# Designing a nanobody against an ArsR family regulator

The target was an ArsR family transcriptional regulator from Thermofilaceae.

Target sequence: MRAGGSYSASDDIEEEFASLVPRRSQGYLRVFVFFVKKYLEDPSQAFSAYAVEKEVASVSRARPILDWLARKGYLKVVEAGPVTYYRLNTEKRIVRLILDLFKQS

Starting nanobody, numbered sequentially along the chain: QVQLVESGGGLVQAGGSLRLSCGASGTISRFLFMGWYRQASGKQRELVASIFKDGNIDYADSVKGRFTISRDNAKNTVYLQMNSLKPEDTAVYYCKATTVSGGGASAYWGQGTQVTVSS

The two are predicted to dock like this:
Amino acid sequence: MRAGGSYSASDDIEEEFASLVPRRSQGYLRVFVFFVKKYLEDPSQAFSAYAVEKEVASVSRARPILDWLARKGYLKVVEAGPVTYYRLNTEKRIVRLILDLFKQS
Amino acid sequence: QVQLVESGGGLVQAGGSLRLSCGASGTISRFLFMGWYRQASGKQRELVASIFKDGNIDYADSVKGRFTISRDNAKNTVYLQMNSLKPEDTAVYYCKATTVSGGGASAYWGQGTQVTVSS
């Protein structure tokens, strides 16, 4: 059990998915799972590319990944002034199913 | 800096309707998110309905088709029209707003308004 008050089954689920993804492609999975976990903490959260790069250690250039995930409908773009923010797209059915999977702990 | 004031709660019979309002006071430069959460006695607070700055709206499954969120941007006010109310909708309803400034987002909560639905 991890220090800090929780053991997270979501970390185990993430690593199971990561085992299916070639290492050079894992950045897409890691960014998507980051948004899933953040949504479960607080549905109101949105993140800039800079924030993603600081929070997801394996990703040094998040913008292409974020734009791709948004184009595929996994994220939505939320513009708030000059900075582009992204949030999880919960209108996409597969995203809702994945959220349910990560809620299991 | 931002203060949120909910109004419109009360006692209503099952099948009835209520409209909640959440007005923002103080200076708000940008809203990213406004939403309604509820907390029934002994339960966790849950998101009921939300609207992002881009107009995207989301509802909890338990209220879809019965509740409608809307926003008046000129007044910095969000509304929740609640129709076909059920006893299980009984809760304290909280308004939340999220703004973006500097390098991060700030969240603000109202004090809540009680909604009680009698059977």

All structures and binding effects described here were computed, and however reasonable they seem, none was measured.

## The CDRs around target Ser44

The first step introduced Phe52Val/Lys53Arg into the binder's CDR2, and the variant ranked worse than the starting design, which remained the baseline. Binder Phe52 had packed against target Ser44 and Arg87, while binder Lys53 only grazed target Glu79. The variant could not be placed reliably on the target. Arginine kept the positive charge, whereas valine gave up a broad aromatic face, so the loss of the ring was the likelier cause, although the pair could not be separated.

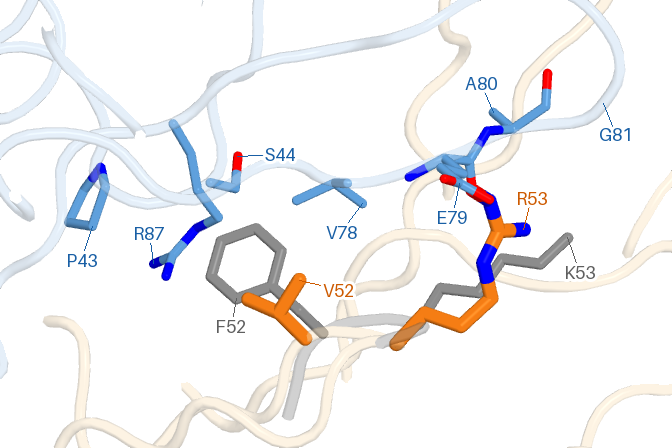
Phe52Val/Lys53Arg near target Ser44, Glu79 and Arg87, with old side chains in gray, new ones in orange and target residues in blue. Here and below, any dashes link polar atoms that lie close in one sampled model; some don't hold up in repeat predictions, and the text doesn't count them.

Phe33Leu/Lys96Arg also gave a poorer predicted binder and was set aside. In the baseline, Phe33 of CDR1 rested on target Ser44, and Lys96 of CDR3 formed a salt bridge with target Asp42 and a hydrogen bond to Ser44. No dependable binding pose emerged for the variant. Both mutations conserved general chemistry but altered shape, which suggested that hydrophobicity or charge alone was not enough beside this target loop.

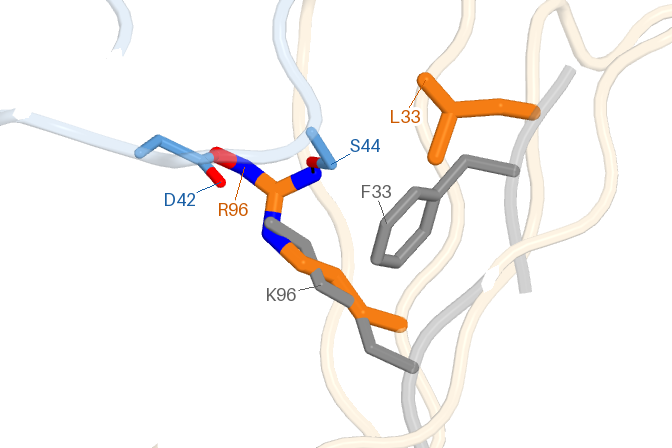
Phe33Leu/Lys96Arg beside target Asp42 and Ser44.

## The edge of CDR1 and the face of CDR2

With Arg30Gly/Asp58Asn, the design ranked about level with the baseline, which was retained. Binder position 30, in CDR1, had no lasting contact as either arginine or glycine. Asp58 of CDR2 had brushed target Tyr39 and Thr90, and asparagine brushed only Thr90. Elsewhere, binder Val100 gained packing on target Ala80, and binder Asn56 lost its hydrogen bond to target Arg87. Neither charge that was removed appeared essential in this design.

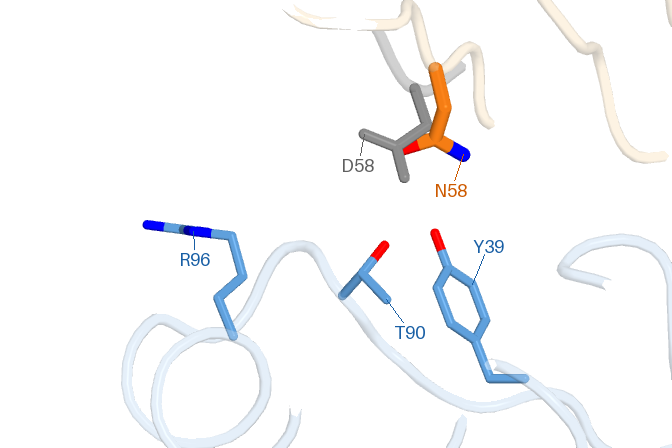
Asp58Asn with target Tyr39, Thr90 and Arg96.

The next step, Arg30Tyr/Phe33Leu, ranked worse and was dropped. Binder Arg30 had offered no stable contact to lose, but Phe33 had packed on target Ser44, and the modelled complex became uncertain. Leucine at position 33 had now appeared in two unsuccessful variants. This cast suspicion on the loss of the flat ring, without clearing the new tyrosine.

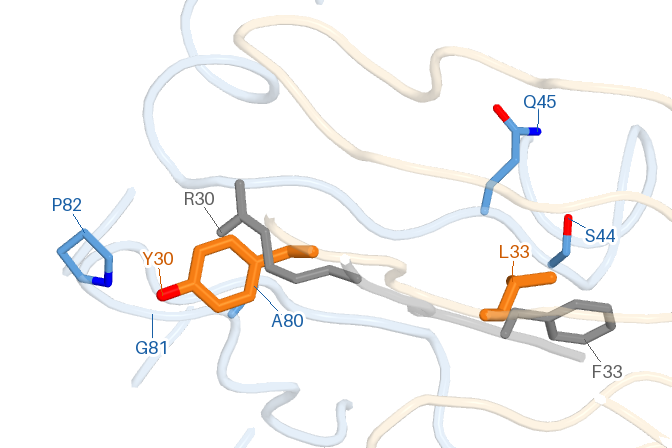
Arg30Tyr/Phe33Leu with target Ser44, Gln45 and the Ala80–Pro82 segment.

Arg30Gln alone was neither a better nor a poorer predicted binder, so the baseline stood. Glutamine, like arginine, found no persistent partner on the target. Binder Asn56 picked up packing against target Glu91, while binder Phe52 lost its packing on target Ser44, with no evident net effect.

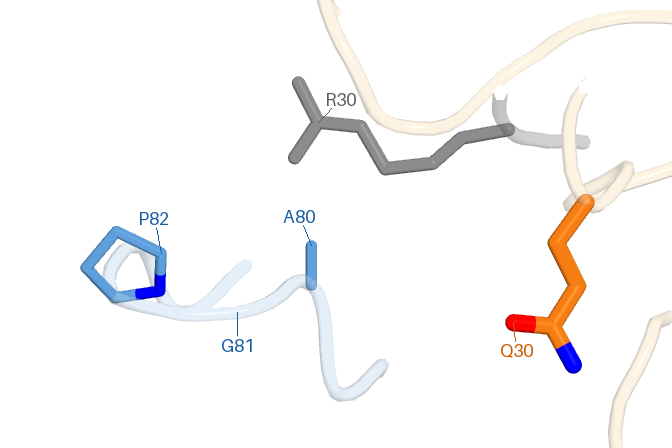
Arg30Gln near target Ala80, Gly81 and Pro82.

Arg30Asn likewise left the ranking essentially unchanged and was not adopted. The shorter amide made no consistent contact, just as the long, charged arginine had made none.

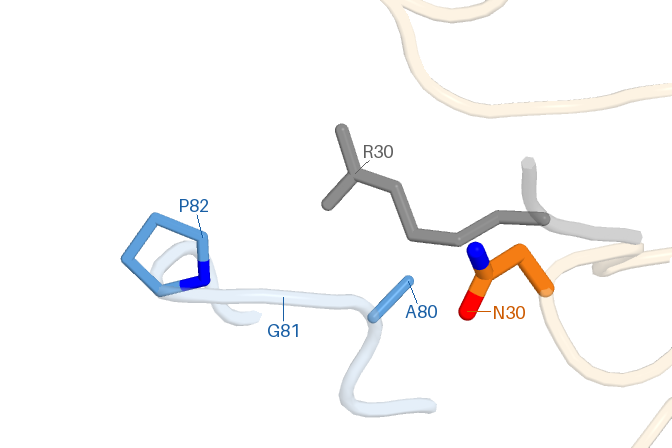
Arg30Asn alongside the target's Ala80–Pro82 segment.

The single mutation Phe52Ser produced a poorer predicted binder and was discarded. The binder's ring had lain against target Ser44 and Arg87, and with serine the nanobody had no well-defined pose. This step isolated position 52. An aromatic face can pack against both the aliphatic stem and the flat charged head of an arginine, and a small hydroxyl side chain probably could not replace that surface.

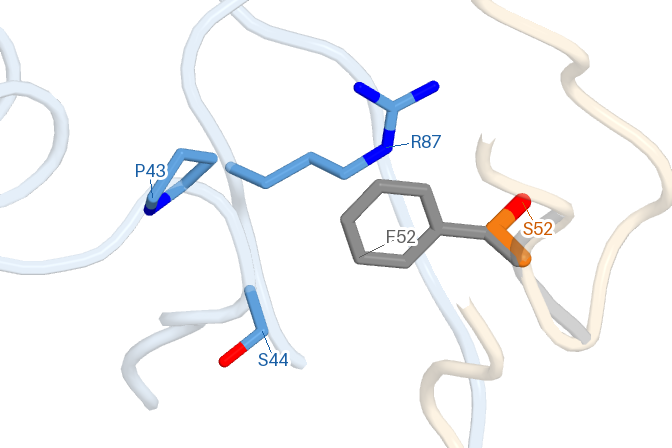
Phe52Ser, laid onto the baseline pose, with target Pro43, Ser44 and Arg87.

Arg30Lys ranked much the same as the baseline, which again stayed in place. Lysine preserved the charge and, like arginine, did not engage the target in any sustained way. Since neutral amides had done equally well, binder position 30 seemed to lie outside the working interface.

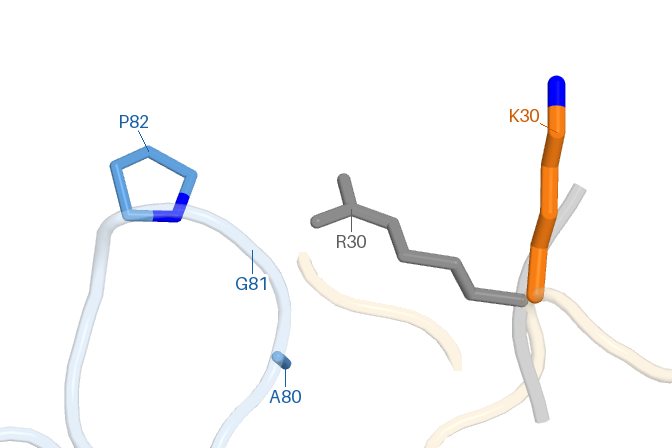
Arg30Lys near target Ala80, Gly81 and Pro82.

## CDR2 beside target Arg87

Asn56Gly ranked far better and became the new baseline. Binder Asn56 had hydrogen-bonded to target Arg87 and Glu91 and packed on Arg87, whereas glycine made only glancing contact with that arginine. Binder Lys96 gained packing on target Ser44, but the contacts hardly explained so large an improvement. Glycine can adopt backbone conformations that are costly for other residues and takes up little room, so it may have let CDR2 settle more comfortably. Exposed hydrogen bonds also compete with water, and those of the asparagine may have been worth little.

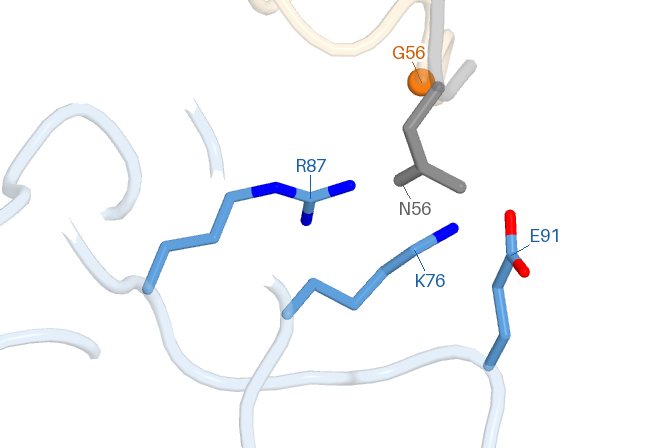
Asn56Gly with target Lys76, Arg87 and Glu91.

On this new background, Phe52Asp was a far poorer predicted binder and was not kept. Binder Phe52 now packed on target Val78 as well as Ser44 and Arg87, and the aspartate variant had no reliable placement. A carboxylate might in principle have paired with Arg87, but it offered little nonpolar surface. Together with the serine result, this implied that the site needed packing more than a complementary charge.

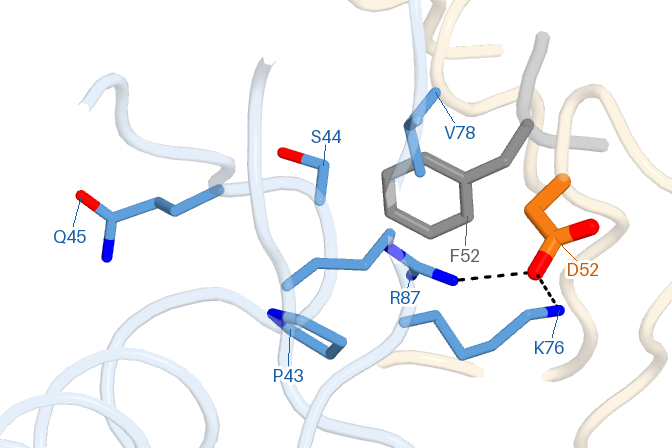
Phe52Asp among target Pro43, Ser44, Val78 and Arg87.

## CDR1, CDR3 and the target's Asp42–Ser44 loop

Phe33Ser/Ala105Leu ranked far worse, leaving the baseline as it was. Binder Phe33 had covered target Ser44, while Ala105 in CDR3 had no regular contact, and the variant's position on the target was unresolved. Removing the ring fitted the earlier results with leucine at position 33, although the added bulk at 105 could also have disturbed CDR3.

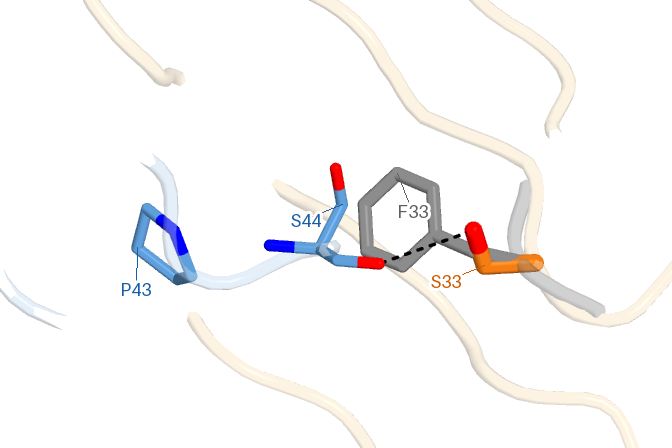
Phe33Ser beside target Pro43 and Ser44.

A far poorer predicted binder also came from Lys53Tyr/Thr98Ser, which was rejected. In the current baseline, binder Lys53 packed on target Glu79 and formed a salt bridge with it, whereas tyrosine held no contact. Position 98 in CDR3 touched target Ser44 only lightly as either threonine or serine. Binder Gly102 gained a backbone-to-backbone hydrogen bond with target Ala46, and binder Lys96 lost its packing on Ser44. The missing charge pair was the most visible explanation, but the serine may have contributed.

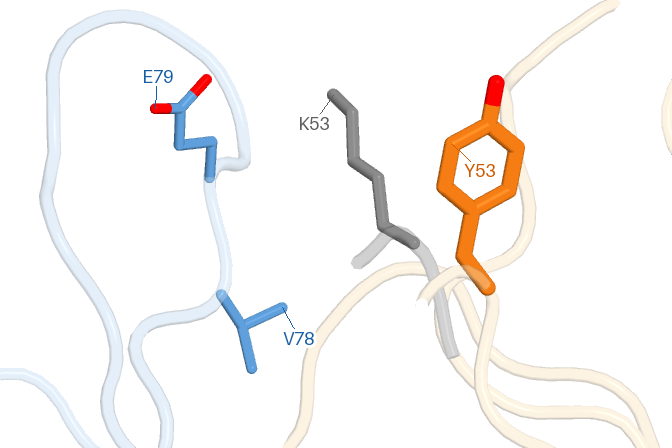
Lys53Tyr next to target Val78 and Glu79.

Lys96Asn, made alone, ranked far below the baseline and was abandoned. The binder's lysine had formed a salt bridge with target Asp42 while hydrogen-bonding to and packing on Ser44. With asparagine, no trustworthy pose was found. The short, neutral amide probably lacked both the reach and the charge to serve these residues. The earlier arginine variant hinted that shape mattered too, though it had carried a second mutation.

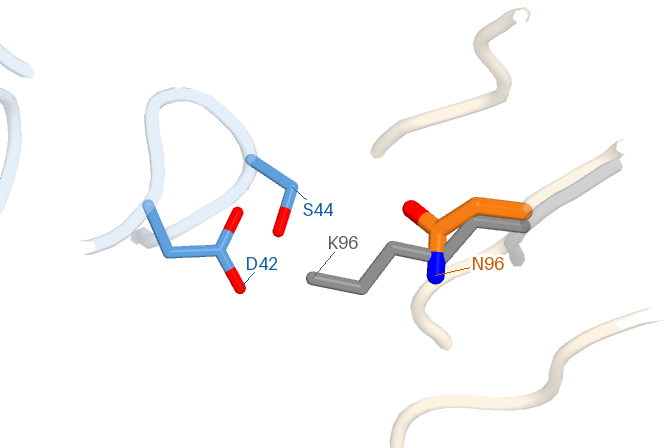
Lys96Asn with target Asp42 and Ser44.

Leu32His/Phe33Tyr yielded a better predicted binder, and both CDR1 mutations were carried forward. Binder Leu32 had packed on target Val78 and Tyr85. Histidine kept the Val78 contact and hydrogen-bonded to the backbone of target Ser44, while Tyr33 packed on Pro43 as well as Ser44. The nanobody shifted on the target, and its Thr98 now hydrogen-bonded to and packed against Ser44. In exchange, binder Phe52 and Lys96 stopped packing on Ser44, and framework Tyr37 lost a hydrogen bond to target Asp42. Rings bearing polar groups plausibly suited a loop with accessible hydrogen-bonding partners, but neither mutation could be credited alone.

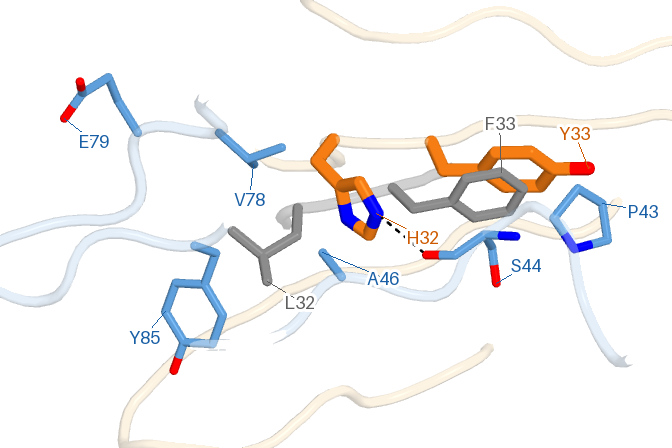
Leu32His/Phe33Tyr with target Pro43, Ser44, Val78 and Tyr85.

## The target's strands and the neighboring loop

The step Ser50Phe/Asp54Tyr, both in CDR2, ranked far worse, and the baseline was unchanged. Binder Ser50 had just reached target Pro43, and binder Asp54 had formed a salt bridge with Arg87 on a target strand. The variant could not be positioned with any certainty. Crowding near Pro43, loss of the charge pair, or both could have been responsible.

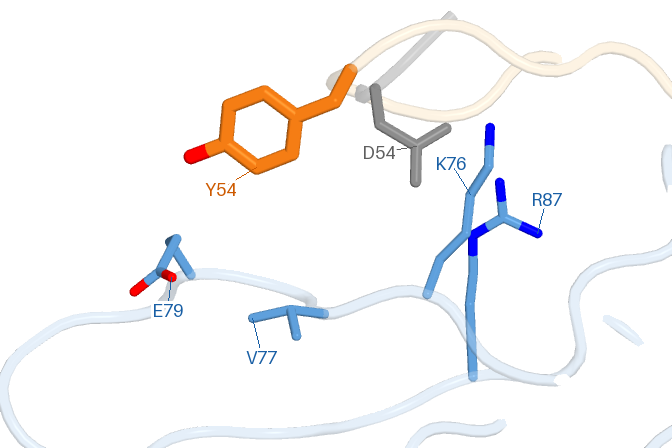
Asp54Tyr, laid onto the baseline pose, with target Lys76, Glu79 and Arg87.

Tyr33Leu/Asp54His, too, was a far poorer predicted binder and went no further. It removed the binder ring that packed on target Pro43 and Ser44, along with the carboxylate that paired with Arg87, and left the binding mode undefined. Histidine, like tyrosine before it, could not supply a negative charge at position 54. Leucine at 33 was already suspect, however, so the loss could not be assigned to either site.

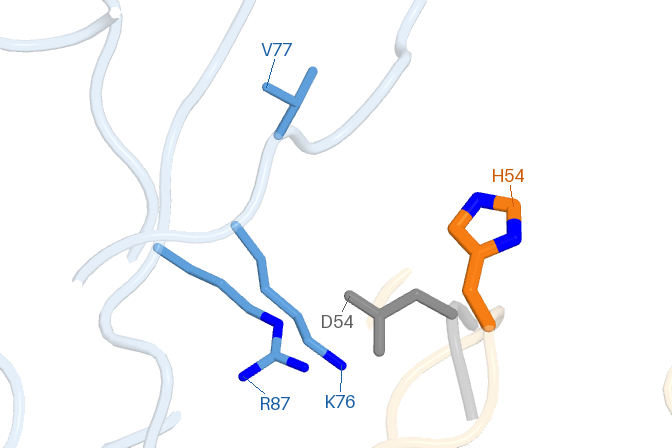
Asp54His, laid onto the baseline pose, with target Lys76, Val77 and Arg87.

With Phe52Lys/Gly104Asp, the design again ranked far worse and was not retained. Binder Phe52 had packed on target Arg87, and the backbone of Gly104 in CDR3 had hydrogen-bonded to target Tyr85. No convincing complex was predicted for the variant. Lysine removed the ring and put a positive charge near an arginine, while aspartate may have restricted the CDR3 backbone. Either change could have sufficed.

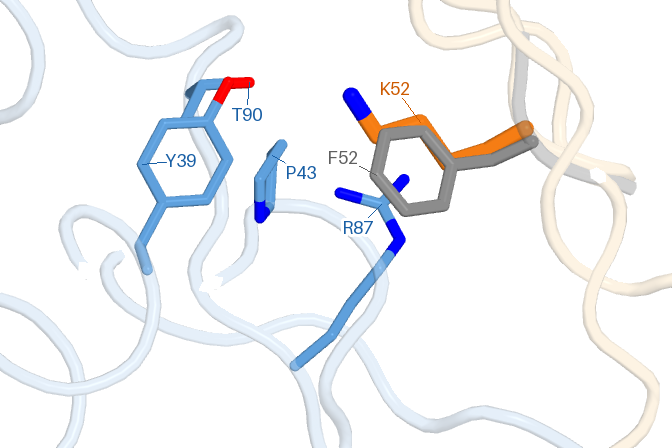
Phe52Lys with target Tyr39, Pro43, Arg87 and Thr90.

Phe31Met/Val100Leu ranked better and replaced the baseline. Binder position 31, in CDR1, had no enduring contact before or after. In CDR3, Val100 had packed on target Ala80 and Tyr85, and the longer leucine kept those contacts while also reaching Ala46. Binder Tyr33 lost its packing on target Pro43. Fuller coverage of a nonpolar patch was the simplest interpretation, although an indirect effect of the methionine could not be excluded.

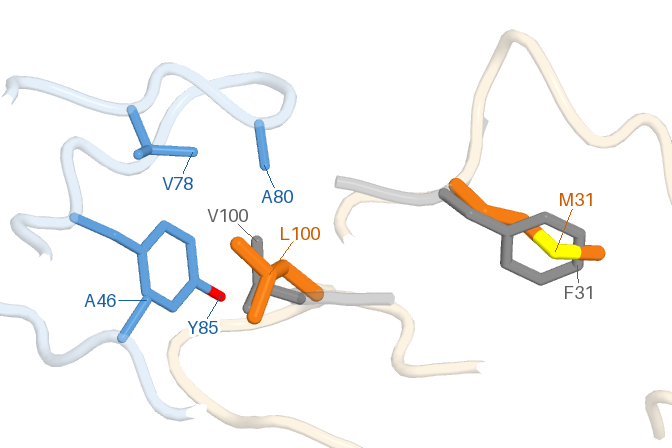
Phe31Met/Val100Leu with target Ala46, Val78, Ala80 and Tyr85.

## The resulting interface

The best design overall carried Phe31Met/Leu32His/Phe33Tyr/Asn56Gly/Val100Leu. It was a far better predicted binder than the starting nanobody, and its interface was modelled with confidence.

Final sequence: QVQLVESGGGLVQAGGSLRLSCGASGTISRMHYMGWYRQASGKQRELVASIFKDGGIDYADSVKGRFTISRDNAKNTVYLQMNSLKPEDTAVYYCKATTLSGGGASAYWGQGTQVTVSS

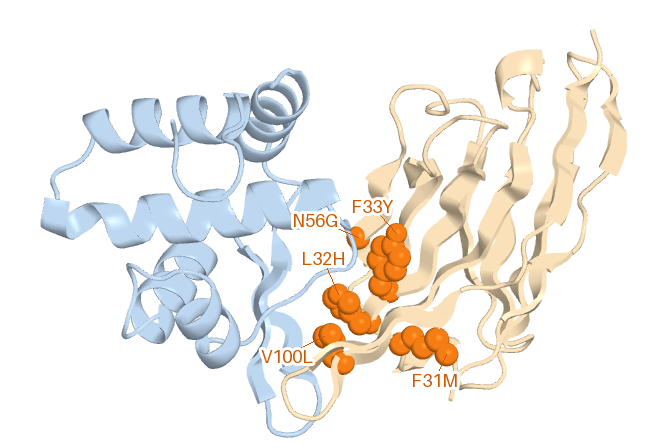
The whole final complex, with the target in pale blue, the binder in pale orange and the side chains that differ from the start as orange spheres.

## What this target asked of a binder

At the target's Asp42–Ser44 loop, the predictions favored aromatic packing surrounded by polar partners. Binder Lys96 provided a long, positive side chain for Asp42 and hydrogen-bonded to Ser44. His32 bonded to the Ser44 backbone while packing on Val78, Tyr33 and Thr98 lay against Ser44, and framework Leu47 covered Pro43.

At target Arg87, they favored phenylalanine at binder position 52, with an aspartate at 54 for the salt bridge and glycine at 56. Nearby, binder Asp58 hydrogen-bonded to target Tyr39 and Thr90, although an earlier design had tolerated asparagine there. The patch formed by target Ala46, Ala80 and Tyr85 appeared to suit an aliphatic side chain such as Leu100, while the backbones of binder Ser101, Gly103 and Gly104 hydrogen-bonded to Tyr85.

The predictions argued most directly against small polar or acidic residues at binder position 52 and a short, neutral one at 96. With less certainty, because the mutations came in pairs, they discouraged losing the ring at 33, the charges at 53 and 54 or the glycine at 104, and adding bulk at 50 or 105. Position 30 offered little to gain. Nor did they reward hydrogen bonds for their own sake: the one large predicted improvement in a single step came from removing a side chain that made them.